Sequence changes in a minibinder for a human V segment

The target is a human V segment translation product.

Target sequence: GAVVSQHPSRVIVKSGTSVKIECRSLDFQATTMFWYRQFPKQSLMLMATSNEGSKATYEQGVEKDKFLINHASLTLSTLTVTSAHPEDSGFYICSALAGSGSSTDTQYFGPGTRLTVL

Starting binder sequence: MDEEELEVLAWFREQLAQHPGPFTREQLEGLIEESESQGLSPRQRQALRELFEVTLRAKEAYAARRRQ

A model of the two together, with the target as the first chain:
């Protein structure tokens, strides 16, 4: 069935390390995926829309040069947190749209990645 | 997310897999009301509400992009 996976599930790095988080659609193709983050004790918020074949669209306040999104294939989007800082620590989730590209298509959420930057 | 919040995420992912199709705001609000009657903790209910709101926000962002 349609599933979204994320890798890694957890990652701990030193400050200054760049971290790559993968979002994969299994058993369906997604031209659009979404990235969300939740900092400690804060609300979960949309970061960006990942699109195959075009540049990602970032929500206000999200630094596009720090949070690099590459929609490498119809089943994979990667988020790279460049030069991670302790304030980037948090929970990162993705979702993917299954369907013909309508805003009413079903979204499937991944299980999330916990990032801890020391 | 703590362990209680991760349980809500797993439940949410399962609901989407079992009931594929568009969730309207009305359907999501109905699920929130149902979850409150099921005895979820305040933290779990807040996590569920947040998941529903980002689902709707992503749909709105996607729709806005297609108008361009």
């Amino acid at each position: 069935g349609a599933v979204v996976s994320q890798h890694p599930s957890r990652v701990i790095v030193k400050s200054g390390t760049s971290v790559k988080i993968e979002c994969r659609s299994l058993d369906f193709q997604a031209t659009t995926m979404f990235w969300y983050r939740q900092f400690p004790k804060q609300s979960l918020m949309l970061m960006a829309t990942s699109n195959e074949g075009s540049k990602a669209t970032y929500e206000q306040g999200v630094e596009k040069d720090k949070f690099l999104i590459n929609h490498a294939s119809l089943t994979l989007s990667t988020l790279t947190v460049t030069s991670a800082h302790p304030e980037d620590s948090g929970f990162y989730i993705c979702s993917a749209l299954a369907g013909s590209g309508s805003s009413t298509d079903t979204q499937y959420f991944g299980p999330g990645t916990r990032l801890t930057v020391l | 997310m703590d362990e209680e919040e991760l349980e809500v995420l797993a439940w949410f992912r399962e609901q989407l897999a079992q009931h594929p199709g568009p969730f309207t705001r009305e359907q999501l609000e109905g699920l929130i009301e149902e979850s409150e009657s099921q005895g979820l903790s305040p933290r779990q209910r807040q996590a569920l509400r947040e998941l529903f709101e980002v689902t709707l926000r992503a749909k709105e962002a996607y729709a806005a992009r297609r108008r361009q």

Every structure and every effect on binding described here is computed rather than measured.

The first variant changes F to K at position 23, in a binder loop, and the modelled interaction gets weaker. F23 has no lasting contact with the target, and the lysine only grazes target T104. Nearby, binder G21 loses its hydrogen bond to target T106 and binder P22 leaves target T104, which suggests that the mutation unsettles the loop. The starting design remains the incumbent, the best design so far.

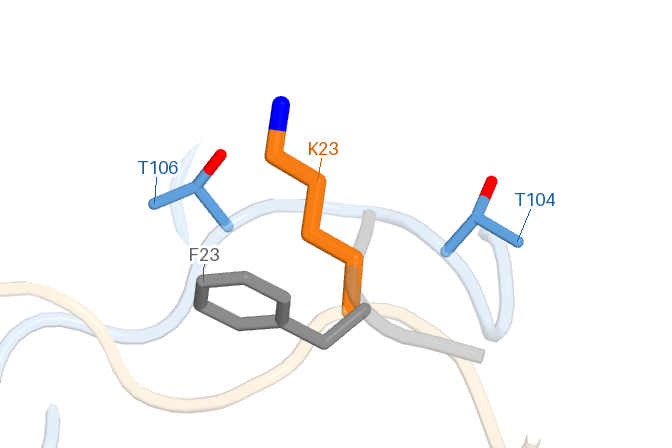
F to K at binder position 23 beside target T104 and T106, with the old side chain gray, the new one orange and target residues blue. Only one of the repeated predictions is pictured each time, with dashes for its possible hydrogen bonds; the text counts only contacts that most of the models share.

The next variant combines L to Y at position 9, in helix 1, with A to L at 58 and K to I at 59, in helix 3. The predicted loss is large, and the binder cannot be placed reliably. In the incumbent, L9 rests against target F91 and P111, and A58 against target F34 and Y36. Larger side chains may crowd either site, but no single mutation can be blamed.

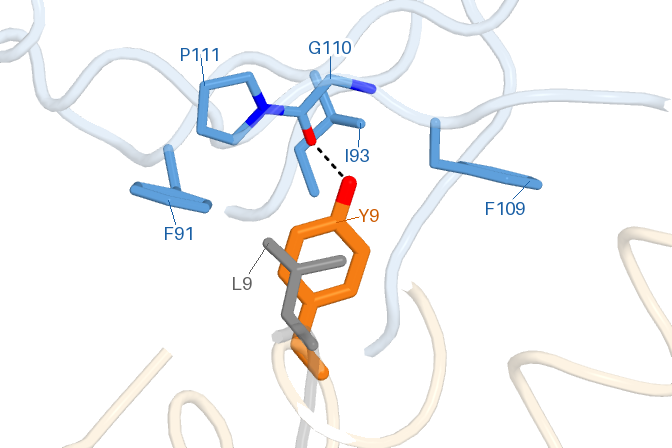
L to Y at binder position 9, with target F91, I93, F109, G110 and P111.

A to V at position 58 is then tried alone and is predicted to be strongly deleterious. Valine still meets target F34 and Y36, but the hydrogen bonds from binder T55 to target Q107 and from binder G21 to target T106 disappear. Alanine probably lets helix 3 lie close to the aromatic rings, where even a modestly larger side chain disturbs the fit.

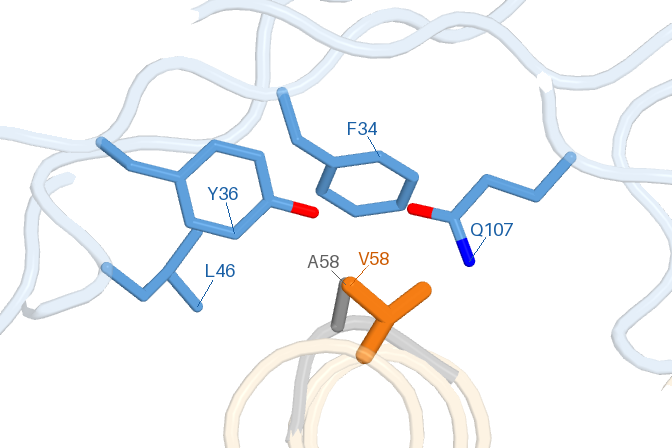
A to V at binder position 58, with target F34, Y36, L46 and Q107.

With L to E at position 6, R to I at 57 and R to K at 66, predicted binding is much weaker. In helix 1, glutamate gives up the leucine's hydrophobic contact with target F91. In helix 3, isoleucine still touches target L46 but cannot replace the arginine's salt bridge to target E59, while K66 preserves the hydrogen bond to the backbone of target G101. The changes at 6 and 57 are the likelier causes.

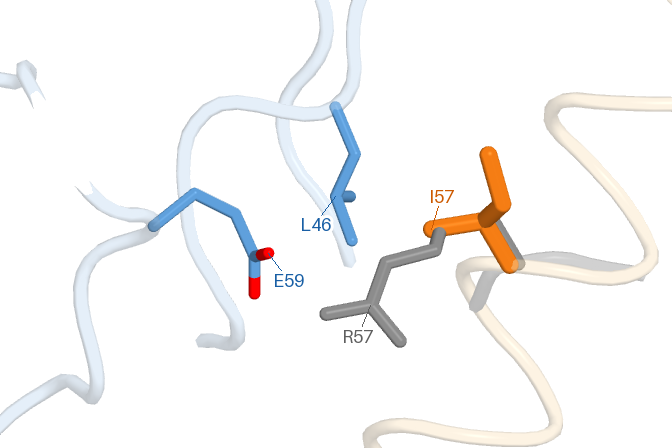
R to I at binder position 57, with target L46 and E59.

A variant with P to L at position 22 and R to E at 57 comes out behind in the prediction. The loop leucine lacks the proline's contact with target T104. Binder E57 stays against target L46 but puts a negative charge beside target E59, so an attraction presumably becomes a repulsion.

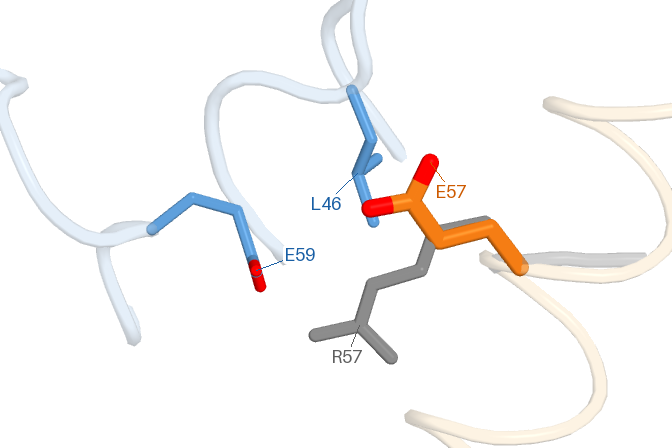
R to E at binder position 57, with target L46 and E59.

Pairing L to F at position 6 with A to V at 58 gives a large predicted loss. F6 keeps the contact with target F91, and V58 now reaches target L46 as well as F34 and Y36. However, binder M1 and E50 lose hydrogen bonds to target Q38 and L44, respectively. Since the valine is costly alone, this says little about phenylalanine at 6.

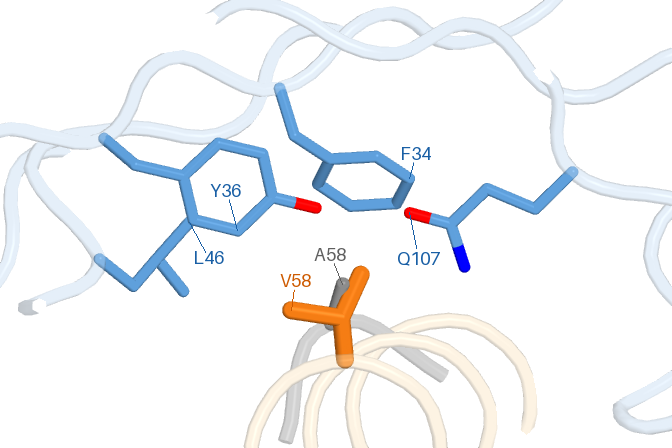
A to V at binder position 58, with target F34, Y36, L46 and Q107.

The following variant has F to Y at position 12, F to K at 23 and K to W at 59, and the modelled interaction gets stronger. Y12, in helix 1, lies against target F109 as the phenylalanine did, and K23 makes no lasting contact. K59 only brushed target S103 and Q107, whereas the broad ring of W59 rests on target D105. That added surface is a plausible source of the gain, although the tryptophan is not tested alone. This variant becomes the incumbent with all three mutations, including the lysine that was unfavorable by itself.

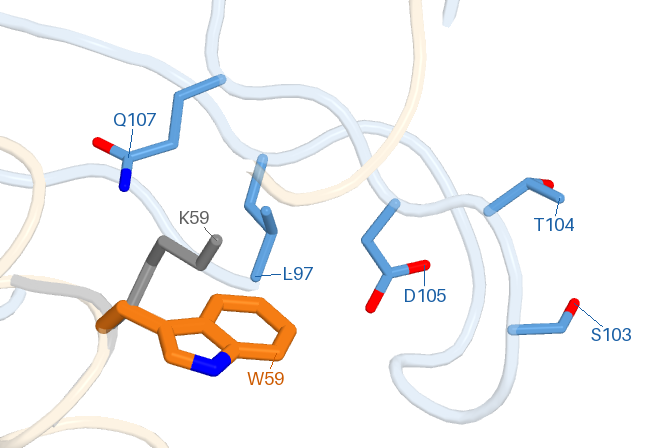
K to W at binder position 59, with target L97, S103, T104, D105 and Q107.

E to P at position 3 is predicted to be neutral. Neither residue engages the target, and proline is often tolerated at the start of a helix. The incumbent stays.

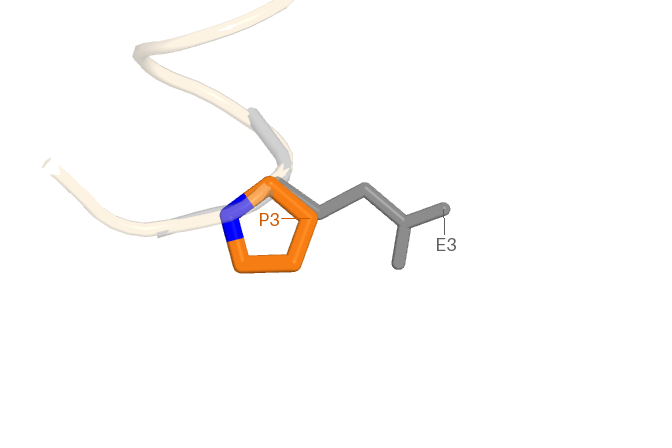
E to P at binder position 3, with no target residue close enough to be drawn.

Changing R to N at position 13, V to L at 54 and R to M at 65 leaves the variant far behind in the prediction. Binder R13 extends from helix 1 along target F109, G110 and P111 and hydrogen-bonds to the backbones of target V4 and F109. The shorter asparagine reaches only F109. In helix 3, L54 keeps the valine's partners, target Y36, L44 and M45, but M65 cannot form the arginine's hydrogen bonds to target S54 and T57. The lost polar contacts may matter, as may extra bulk at 54.

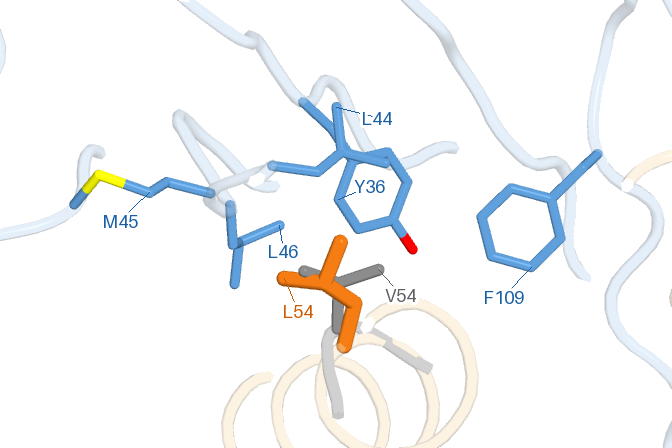
V to L at binder position 54, with target Y36, L44, M45, L46 and F109.

G to H at position 21 together with R to Y at 66 is predicted to be strongly deleterious, and no dependable binding arrangement emerges. In the incumbent, R66 only skims target S100, while the backbone of G21 hydrogen-bonds to target T106. Glycine permits backbone shapes that other residues resist, so the loop may need it, though the tyrosine could also contribute.

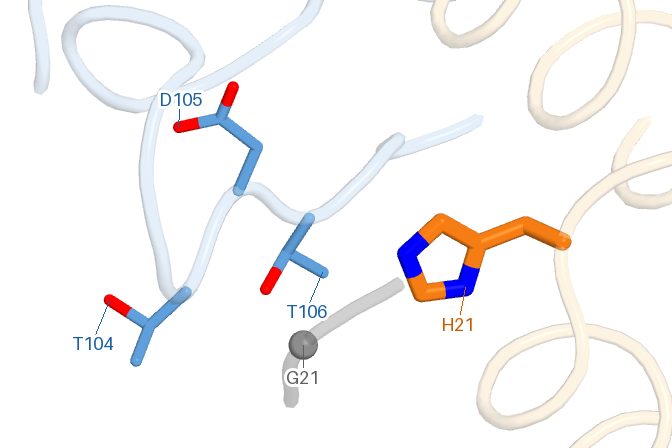
G to H at binder position 21, with target T104, D105 and T106 and the variant laid onto the earlier design's pose.

When M to E at position 1 is combined with L to D at 9, the modelled interaction gets much weaker. Binder M1 had covered target F91 and I93, with its backbone hydrogen-bonded to target Q38 and R114, and binder L9 had rested on target F91 and P111. Neither acidic replacement holds a contact, and the binder shifts. This nonpolar patch probably offers a carboxylate nothing in return for the water it would have to shed.

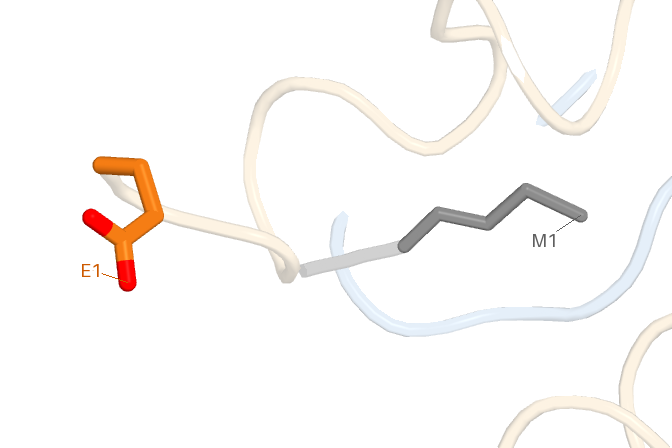
M to E at binder position 1, with the old binder laid onto the new pose and no target residue close enough to be drawn.

A to R at position 58 with R to K at 65 brings a large predicted loss, and the binder's placement becomes uncertain. A long, charged arginine seems ill suited to the space against target F34 and Y36, where even valine fares poorly. Lysine may also fail to reproduce the hydrogen bonds from binder R65 to target S54 and T57.

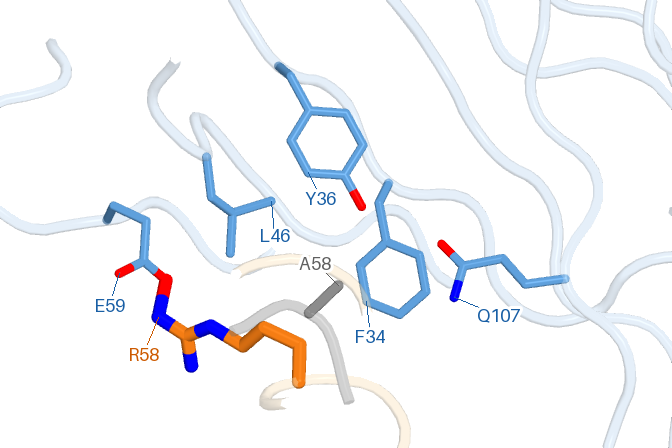
A to R at binder position 58, with target F34, Y36, L46, E59 and Q107.

Another variant carries L to Y at position 9, A to Y at 17 and T to I at 55. Its predicted binding is much weaker. Binder Y9 leaves target F91 for I93 and F109 while staying on P111, and binder Y17 adds target V3 to the alanine's contact with Y108. Both tyrosines hydrogen-bond to the target backbone. Meanwhile, binder I55 still touches target F109 but loses the hydrogen bond to Q107, and binder R13 and E50 lose theirs to target V4 and L44, respectively. The new contacts appear to come at the expense of the established fit.

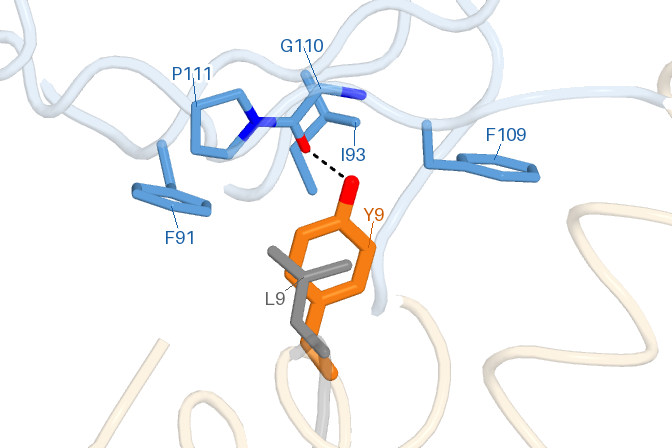
L to Y at binder position 9, with target F91, I93, F109, G110 and P111.

F to I at position 52, in helix 3, is predicted to be beneficial. Neither side chain makes a lasting contact with the target, although binder R65 gains a hydrogen bond to the backbone of target K55. The contacts do not fully explain the gain, which may reflect packing within the binder. The variant becomes the incumbent.

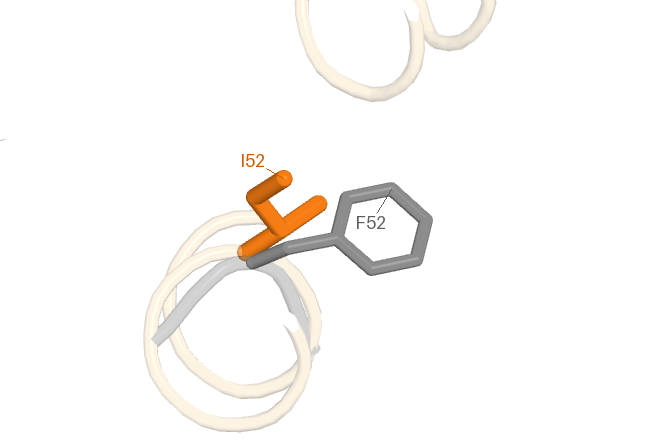
F to I at binder position 52, with no target residue close enough to be drawn.

E to P at position 3 is tried on this new incumbent, and predicted binding is essentially unchanged. The position again stays clear of the target, and the mutation is not carried forward.

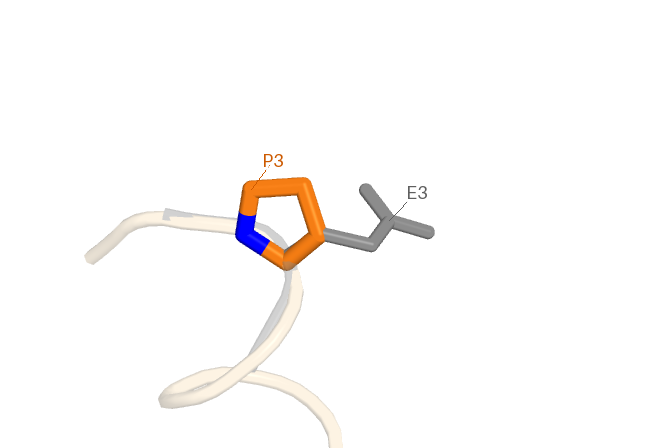
E to P at binder position 3, with no target residue close enough to be drawn.

With E to R at position 36, in helix 2, the modelled interaction gets much weaker. The binder adopts a different pose, in which R36 lies against the similarly charged target K41. Because E36 had no lasting target contact, the charge reversal may act indirectly, perhaps by disturbing the binder's own structure.

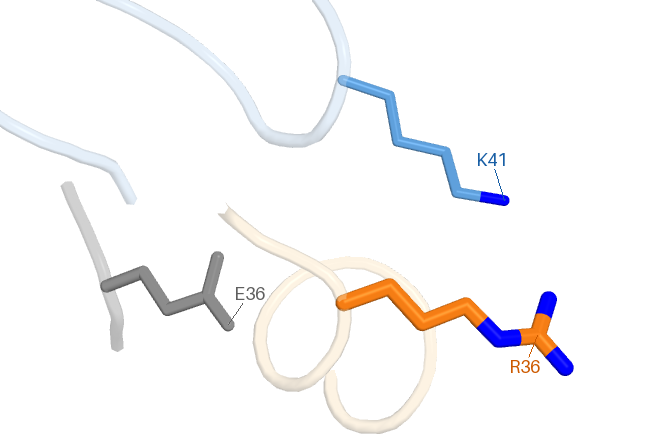
E to R at binder position 36, with target K41 and the old binder laid onto the new pose.

E to Q at position 5, in helix 1, combined with E to R at 36 also comes out far behind in the prediction. The pose again differs from the incumbent's, with binder Q5 grazing target R10 and I12 and binder R36 engaging nothing on the target. The arginine causes a large predicted loss alone, so the glutamine need not be responsible.

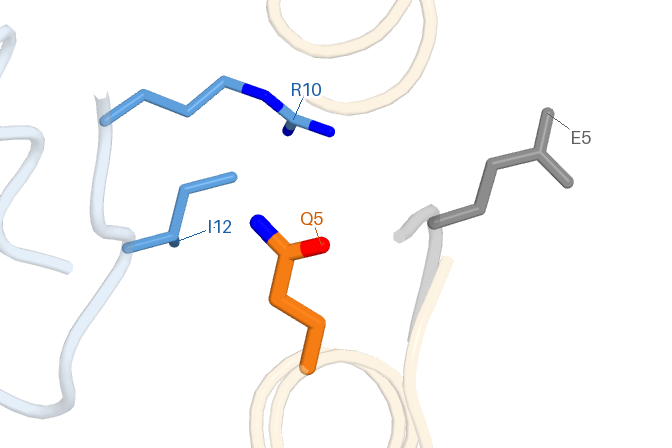
E to Q at binder position 5, with target R10 and I12 and the old binder laid onto the new pose.

Combining E to Q at position 5 with P to L at 22 yields a predicted gain. Neither new side chain holds a target contact, and the proline's contact with target T104 is lost. However, binder K23 now forms a salt bridge with target D105, and binder W59 reaches target T106. Removing the rigid proline may let the loop settle differently, though the two mutations are not separated. Both pass into the new incumbent. Their earlier appearances in losing variants show how a harmful partner can mask a useful or harmless mutation.

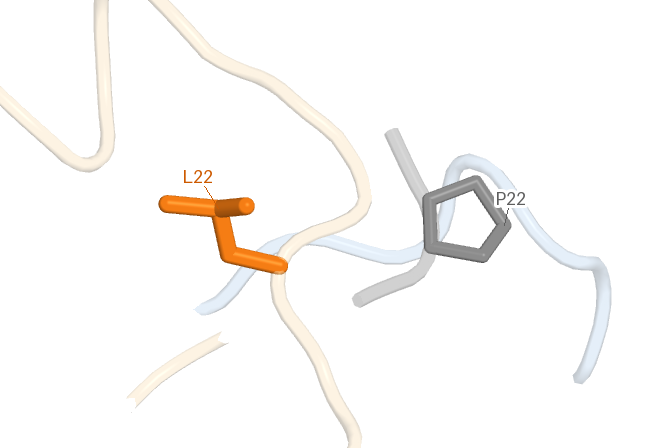
P to L at binder position 22, with the old binder laid onto the new pose and no target residue close enough to be drawn.

A variant with L to R at position 6, R to F at 13 and R to F at 57 is predicted to be strongly deleterious. Binder R6 abandons target F91. Binder F13 touches target I93 and F109, and binder F57 touches target L46 and E59, but the rings cannot supply the hydrogen bonds of R13 or the salt bridge of R57. The binder shifts, and its M1 loses its hydrogen bonds to target Q38 and R114. Charge has moved onto a nonpolar site and away from polar ones, which likely explains the loss.

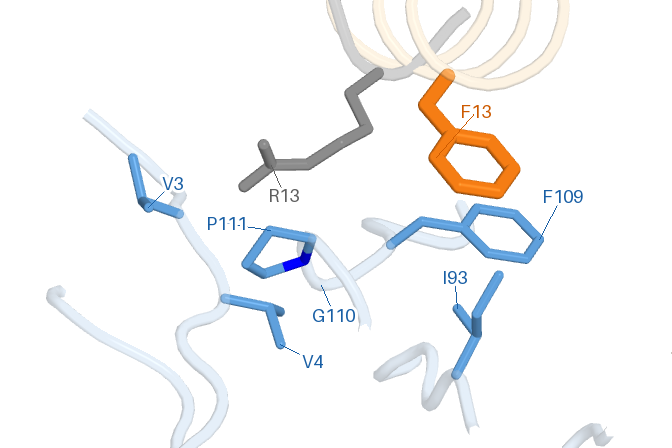
R to F at binder position 13, with target V3, V4, I93, F109, G110 and P111.

The best design is the incumbent carrying E to Q at position 5, F to Y at 12, P to L at 22, F to K at 23, F to I at 52 and K to W at 59. Its interface is modelled with confidence, and its predicted binding is much stronger than that of the starting design.

Final binder sequence: MDEEQLEVLAWYREQLAQHPGLKTREQLEGLIEESESQGLSPRQRQALRELIEVTLRAWEAYAARRRQ

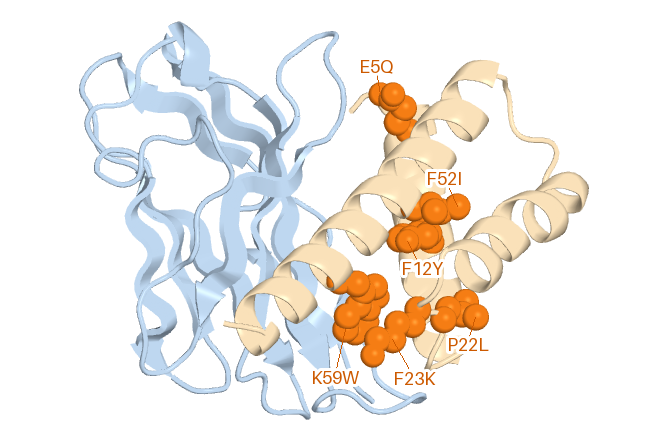
The whole final complex, with the target pale blue, the binder pale orange and side chains that differ from the start as orange spheres.

Against this target, the predictions favor a close hydrophobic fit bordered by specific polar contacts, although many positions were changed only in combination or not at all. At the binder's N terminus and along helix 1, they favor nonpolar M1, L6 and L9 over the target patch of F91, I93 and P111, with an aromatic residue at 12 and L16 against target F109. Arginine at 13 has the reach to hydrogen-bond to the target backbone there.

In helix 3, the favored pattern places L51 and V54 around target L44, a small alanine at 58 against target F34 and Y36, and the large rings of W59 and Y62 beside target L97. Its polar contacts run from binder E50 to target Q38 and L44, from binder T55 to target Q107, from binder R57 to target E59, and from binder R65 to target S54, K55 and T57. In the binder loop, G21 hydrogen-bonds to target D105 and T106, and K23 pairs with D105 in the design carrying Q5 and L22.

The predictions argue against enlarging binder position 58, putting charges at 1, 6 or 9, replacing the arginines at 13, 57 or 65, and introducing arginine at 36. They also favor isoleucine over phenylalanine at 52, so positions away from the interface deserve attention too.